User: Which surface of WhiB, a transcriptional regulator from Actinomycetota, is at issue for this 71-residue minibinder?

The target sequence, possibly one domain of the protein: MAALPDDSWEHKAACRGPQSQVFFPPPRFERKDEKLSREGRAKAICGQCSVIKDCLSYALDIREPHGIWGGANEAERRQVLLTRDIQAAS

The starting binder: SRELRRRLREAAEEAERLARKYGYHMAAMPIGFYLSILEEPPSPEEMRELLRRARSSRRRILAVAARRARQ

Folding the sequences together gives this model.
Amino acid sequence: MAALPDDSWEHKAACRGPQSQVFFPPPRFERKDEKLSREGRAKAICGQCSVIKDCLSYALDIREPHGIWGGANEAERRQVLLTRDIQAAS
Amino acid sequence: SRELRRRLREAAEEAERLARKYGYHMAAMPIGFYLSILEEPPSPEEMRELLRRARSSRRRILAVAARRARQ
Repeated sequence: MAALPDDSWEHKAACRGPQSQVFFPPPRFERKDEKLSREGRAKAICGQCSVIKDCLSYALDIREPHGIWGGANEAERRQVLLTRDIQAAS
Repeated sequence: SRELRRRLREAAEEAERLARKYGYHMAAMPIGFYLSILEEPPSPEEMRELLRRARSSRRRILAVAARRARQ
């Protein structure tokens, strides 16, 4: 098998559209209500994305700390990784 | 500011090279991608934060590549 993974899903991602800015926190302070509104818009877009599972899998694999990936925010992804790490240690 | 911008460009190019080499193109979070999502030009403080994020992404991409090479 080639060392390079299949990346064909990337150009199908709905998040590459004109509202891509909603997927990442600004590099500045963000109020809680601003964060919830931004994340809600991003998750709605992810809900329409045909490659949502590939996007989430990628973010978990590289342990991406910022932004909405595959419909999951930073805390949600941290929880998934924690659960996986605990199970692996068992 | 010009030095920070140079560092950002270099970090973005490095992350993109690594992402192409190891196949994580879409979500390789180089500085170029972060800059494209900002509505206004970043301040020096914002550029420093973006640089931190780019360096963190580079480390994670390399860690994933190392794990997969051991499989």

Reply: The patch combines helices and loops. It includes the target's Trp9 to Gln21 region, the proline-rich loop from Phe24 to Arg28, and parts of the stretch from Tyr58 to Trp69. The starting binder has no reliably modelled position on the target. All structures and binding effects here are inferred by computation, not observed.

User: Each mutant is made from the best design so far, the incumbent, and compared with it. What does the binder's alanine 27 to asparagine do?

Reply: It ranks worse. A small helix-friendly residue in the second helix gives way to a polar one less suited to helices. That may matter, but neither version docks reliably, so no contact explains the result.

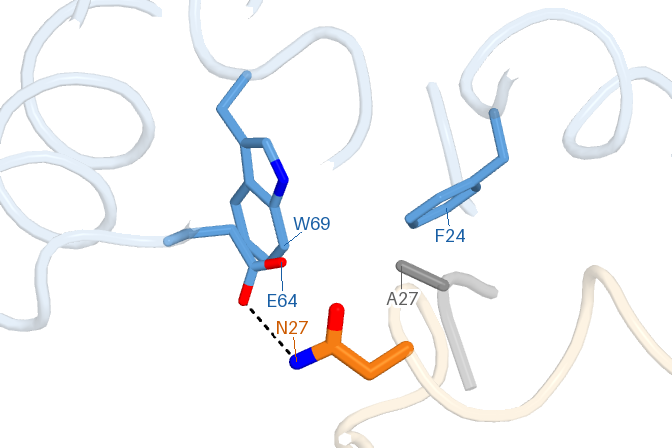
Alanine 27 to asparagine near target Phe24, Glu64 and Trp69, with the old binder laid onto the new pose, the old side chain gray, the new one orange and target residues blue. Throughout, dashed lines are the polar contacts of just the one model drawn; some don't hold up in repeat predictions, and the text doesn't count them.

User: And methionine 26 to valine, next door?

Reply: Predicted binding is weaker. Valine is also hydrophobic, but it is shorter and branches close to the backbone. Reach may count here, though the pose remains too uncertain to tell.

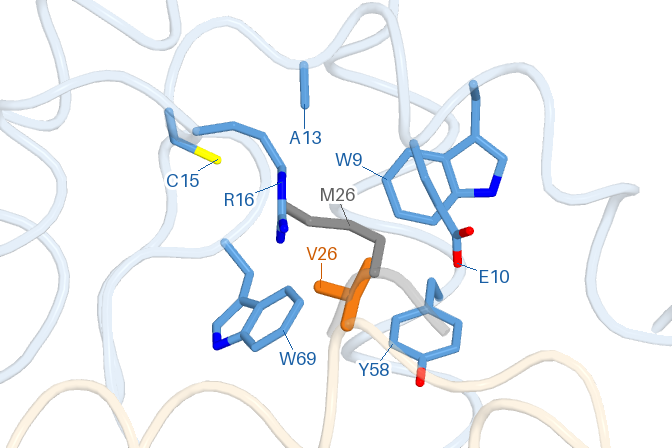
Methionine 26 to valine, with target residues including Trp9, Arg16, Tyr58 and Trp69.

User: What about isoleucine 37 to glutamate?

Reply: The ranking is about the same. Replacing a hydrophobic side chain with an acid farther along the second helix leaves the binder's placement unresolved, and the mutation is not kept.

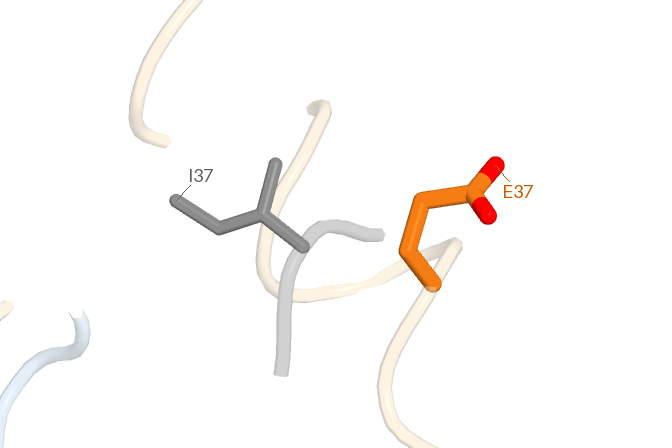
Isoleucine 37 to glutamate, with the old binder laid onto the new pose and no target residue close enough to draw.

User: How does methionine 26 to glutamate fare?

Reply: It ranks worse, again without a dependable pose. Glutamate retains much of the length but adds charge. Together with valine, this suggests that the position prefers a side chain both long and nonpolar.

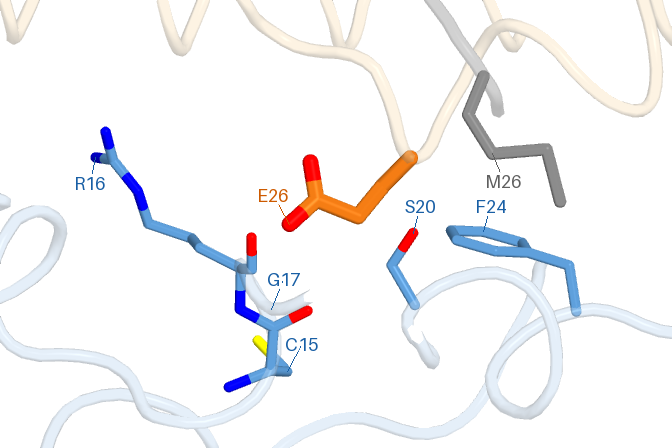
Methionine 26 to glutamate, with the old binder laid onto the new pose, near target Cys15, Arg16, Ser20 and Phe24.

User: In the third helix, what comes of glutamate 46 to lysine?

Reply: Weaker predicted binding. The charge reversal could spoil an attraction to a basic target residue, but neither model is settled enough to identify a partner.

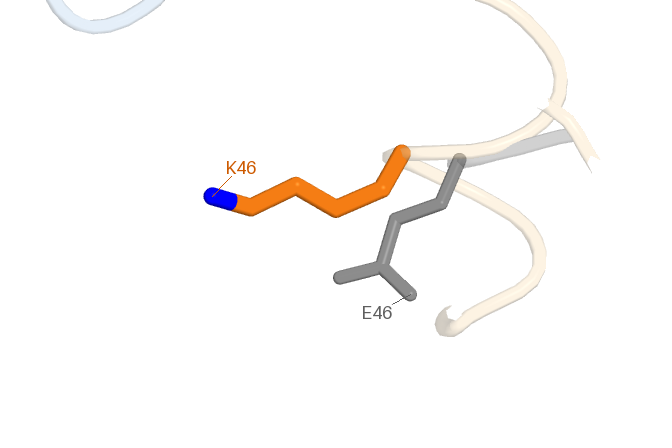
Glutamate 46 to lysine, with the old binder laid onto the new pose and no target residue within drawing range.

User: Phenylalanine 33 to methionine?

Reply: Predicted binding hardly changes. A flexible hydrophobic chain replaces an aromatic ring in the second helix, and docking stays uncertain. Phe33 remains.

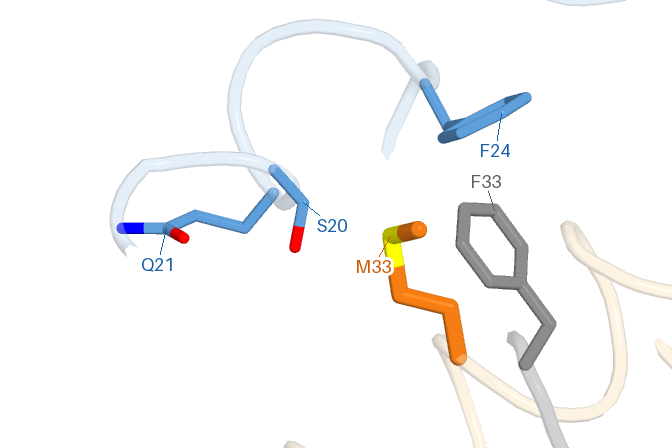
Phenylalanine 33 to methionine beside target Ser20, Gln21 and Phe24.

User: What happens with arginine 53 to leucine?

Reply: This mutant ranks worse. Leucine suits the third helix but lacks arginine's reach, charge and hydrogen-bond donors. Without a trustworthy pose, it is unclear which loss matters.

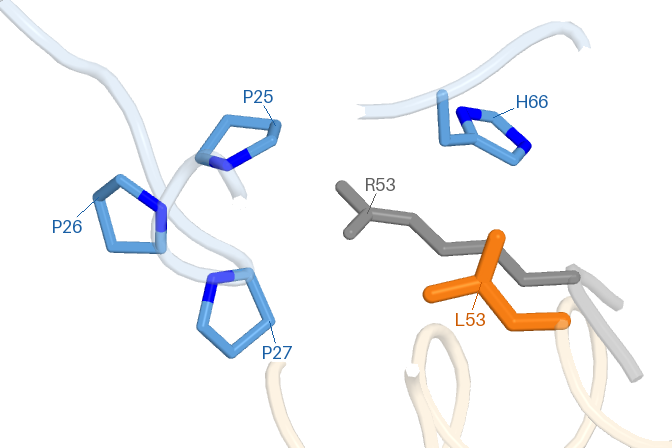
Arginine 53 to leucine, with target Pro25, Pro26, Pro27 and His66.

User: And tyrosine 22 to phenylalanine, in the first helix?

Reply: It ranks about level with the incumbent. Removing the hydroxyl while keeping the ring does not settle the binder onto the target, and Tyr22 stays.

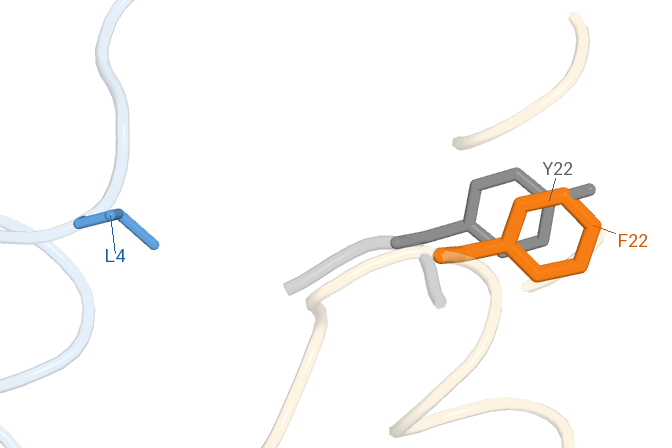
Tyrosine 22 to phenylalanine near target Leu4.

User: Suppose tyrosine 22 to methionine, arginine 53 to isoleucine and arginine 68 to phenylalanine come together.

Reply: Predicted binding is weaker, and the placement is still unreliable. The result fits the earlier cost of replacing Arg53 with a hydrophobic residue, but it cannot be pinned on any one mutation. The starting design remains the incumbent.

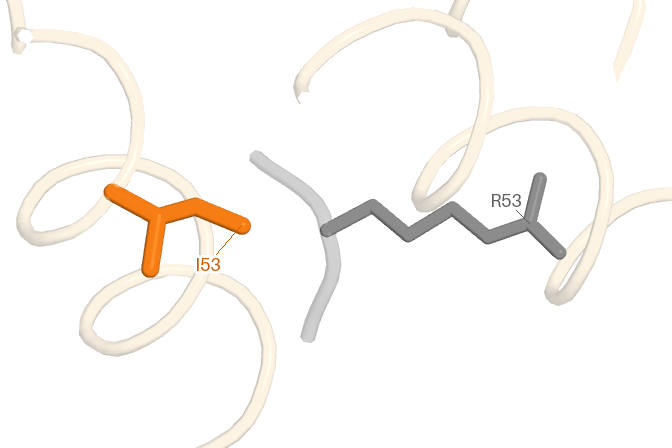
Arginine 53 to isoleucine, with the old binder laid onto the new pose and no target residue near enough to show.

User: What does glycine 32 to arginine do?

Reply: It ranks better and becomes the incumbent, now with a credible pose. The new Arg32 lies near the target's Arg16, a pairing of like charges that does not explain the gain. One possibility is that replacing flexible glycine steadies the second helix.

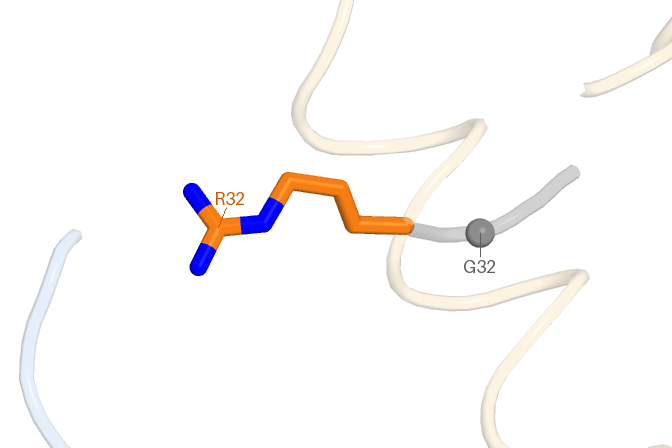
Glycine 32 to arginine, with no target residue close enough to draw.

User: With Arg32 in place, how about serine 36 to glutamate?

Reply: The mutant ranks worse. Ser36, in the second helix, has no consistent contact with the target, and with glutamate the pose becomes uncertain again. No lost serine contact accounts for this, and the mutation is set aside.

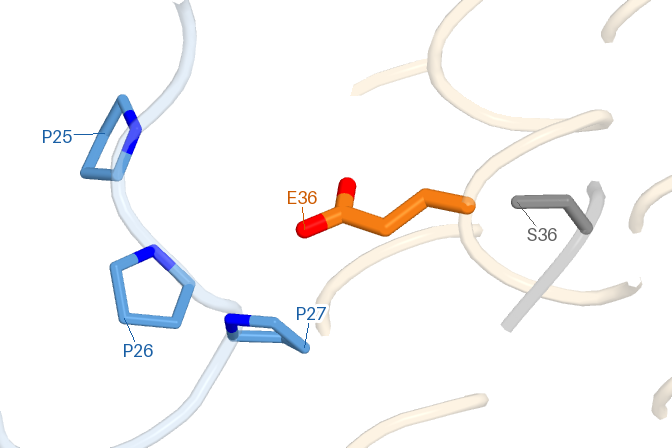
Serine 36 to glutamate, with target Pro25, Pro26 and Pro27.

User: Proline 30 to alanine?

Reply: Predicted binding weakens. The binder's Pro30 rests against the target's Phe24 and Trp69, whereas the alanine mutant has no dependable placement. Alanine usually suits helices better, but proline's ring probably fits these aromatic side chains in a way a methyl group cannot.

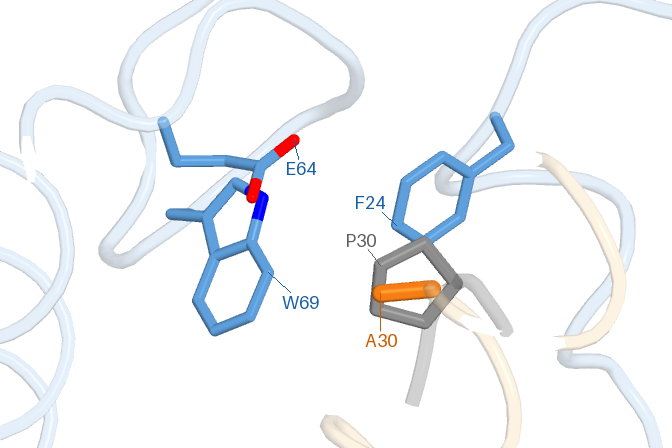
Proline 30 to alanine among target Phe24, Glu64 and Trp69.

User: What about tyrosine 24 to glutamine, in the loop before the second helix?

Reply: Predicted binding is stronger, so Gln24 is carried forward. The binder's Tyr24 only grazes the target's Tyr58 and Asp61, and glutamine just brushes Tyr58. The binder's His25 also loses its packing against target Asp7. These contacts offer no clear reason for the gain, though they suggest the ring is dispensable.

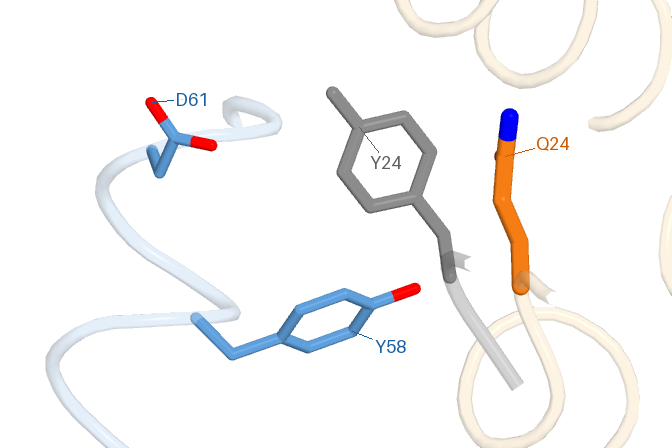
Tyrosine 24 to glutamine beside target Tyr58 and Asp61.

User: How does methionine 29 to glycine compare?

Reply: It ranks worse. The binder's Met29 lies against the target's Cys15 and Arg16, while glycine makes only glancing contact with Phe24. The salt bridge from binder Arg60 to target Glu64 disappears too. Removing the side chain likely leaves a gap and may loosen the second helix.

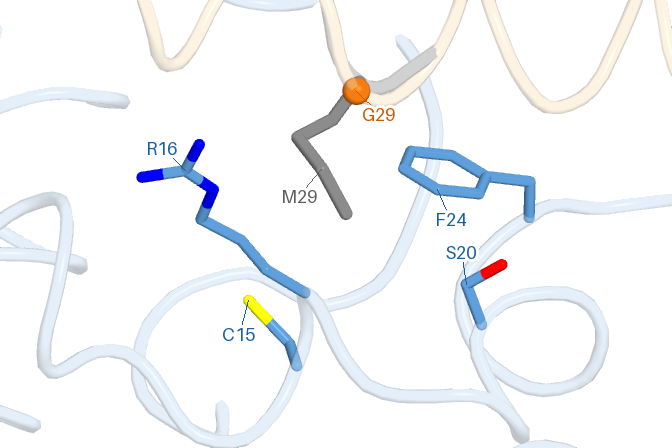
Methionine 29 to glycine, with target Cys15, Arg16, Ser20 and Phe24.

User: What if serine 36 to glutamate is combined with isoleucine 37 to methionine and alanine 63 to arginine?

Reply: The combination ranks better, and the incumbent takes all three. Glu36 forms a hydrogen bond to target Ser20, where serine has no lasting contact. Met37 sits against target Pro27, as isoleucine does. In the third helix, Arg63 lightly touches the target's Ile62 and Arg63, whereas alanine has no regular partner.

No single mutation can take the credit. Glu36 alone ranks worse in the earlier design, so its effect may depend on these companions or on Gln24.

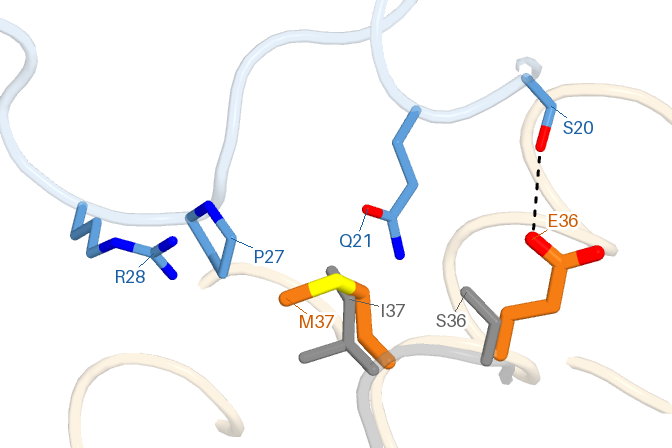
Isoleucine 37 to methionine and serine 36 to glutamate, with target Ser20, Gln21, Pro27 and Arg28.

User: And proline 41 to aspartate?

Reply: Stronger predicted binding makes this the new incumbent. Neither residue, in the loop between the second and third helices, keeps contact with the target. Elsewhere, binder Glu36 switches its hydrogen bond from target Ser20 to Gln21, and binder Arg67 loses one to the backbone of target Asp61. The benefit may be indirect, with the altered loop letting the helices sit differently.

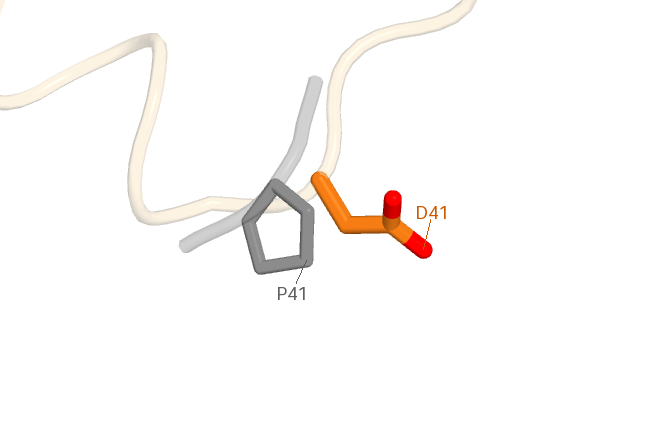
Proline 41 to aspartate, with no target residue within drawing range.

User: What is the effect of leucine 50 to glutamine?

Reply: It ranks far worse. From the third helix, both side chains lie against target Pro27, but the mutant loses the hydrogen bond between binder Glu36 and target Gln21. A polar amide is probably a poor substitute for leucine against a nonpolar proline ring, and it may also disturb the packing of the binder's helices. Leu50 stays.

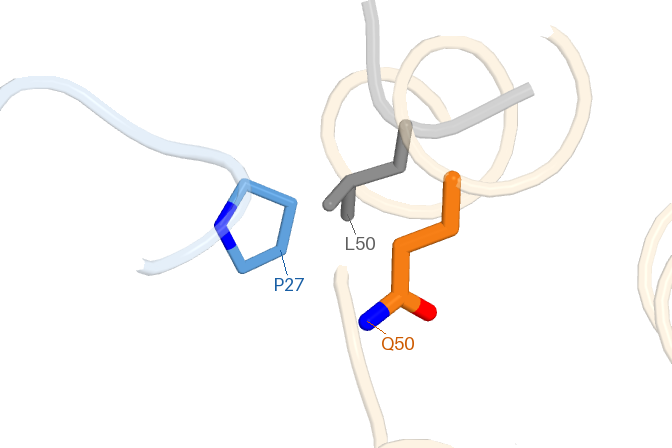
Leucine 50 to glutamine against target Pro27.

User: Glycine 23 to aspartate?

Reply: Predicted binding is essentially unchanged, and Gly23 is retained. This loop position trades a faint contact with target Glu10 for an equally faint one with Leu4, which suggests it lies at the margin of the interface.

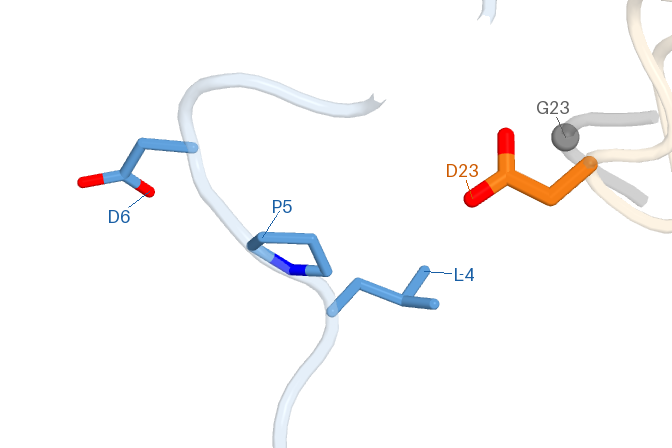
Glycine 23 to aspartate near target Leu4, Pro5 and Asp6.

User: Which design is best overall?

Reply: The one carrying Gln24, Arg32, Glu36, Met37, Asp41 and Arg63. It ranks far better than the start, and its interface is predicted with confidence.

Its sequence: SRELRRRLREAAEEAERLARKYGQHMAAMPIRFYLEMLEEDPSPEEMRELLRRARSSRRRILRVAARRARQ

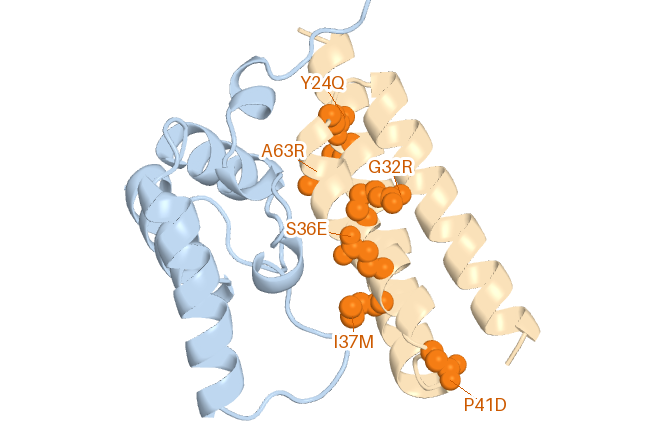
The whole final complex, with the target pale blue, the binder pale orange and side chains that differ from the start as orange spheres.

User: So what does this target want from a binder?

Reply: The predictions favor a nonpolar face on the binder's second helix. Met26 nestles among the target's Trp9, Glu10, Ala13, Arg16, Tyr58 and Trp69, and its backbone hydrogen-bonds to Glu10. Met29 covers target Cys15, Arg16 and Phe24, while Pro30 meets Phe24 and Trp69. Long hydrophobic chains seem best at 26 and 29, and proline at 30. Phe33 lies on target Gln21, Phe24 and Pro25, although methionine there ranks similarly in the starting design.

Target Pro27 is another focus, surrounded by the binder's Met37, Glu46, Glu49 and Leu50. The models especially favor keeping position 50 hydrophobic.

Polar partners complete the interface. Binder Glu46 pairs with target Arg28, and binder Arg53 hydrogen-bonds to the backbone of Pro25 and Pro26 while resting on His66. These contacts may explain the earlier losses at both positions. Binder Glu36 bonds to target Gln21, though its value seems to depend on context. Farther along the third helix, Arg60 and Arg67 form salt bridges with target Glu64 and Asp61, and the binder's Arg63 and Val64 meet the backbone and surface of target Ile62, respectively. Of these last four, only position 63 is varied, and never alone.

Arg32, Gln24 and Asp41 are also favored, possibly through the binder's shape. The predictions argue against shortening or charging Met26, stripping back Met29 or Pro30, putting asparagine at 27, reversing the charge of Glu46, making position 53 hydrophobic and, above all, placing polar glutamine at 50.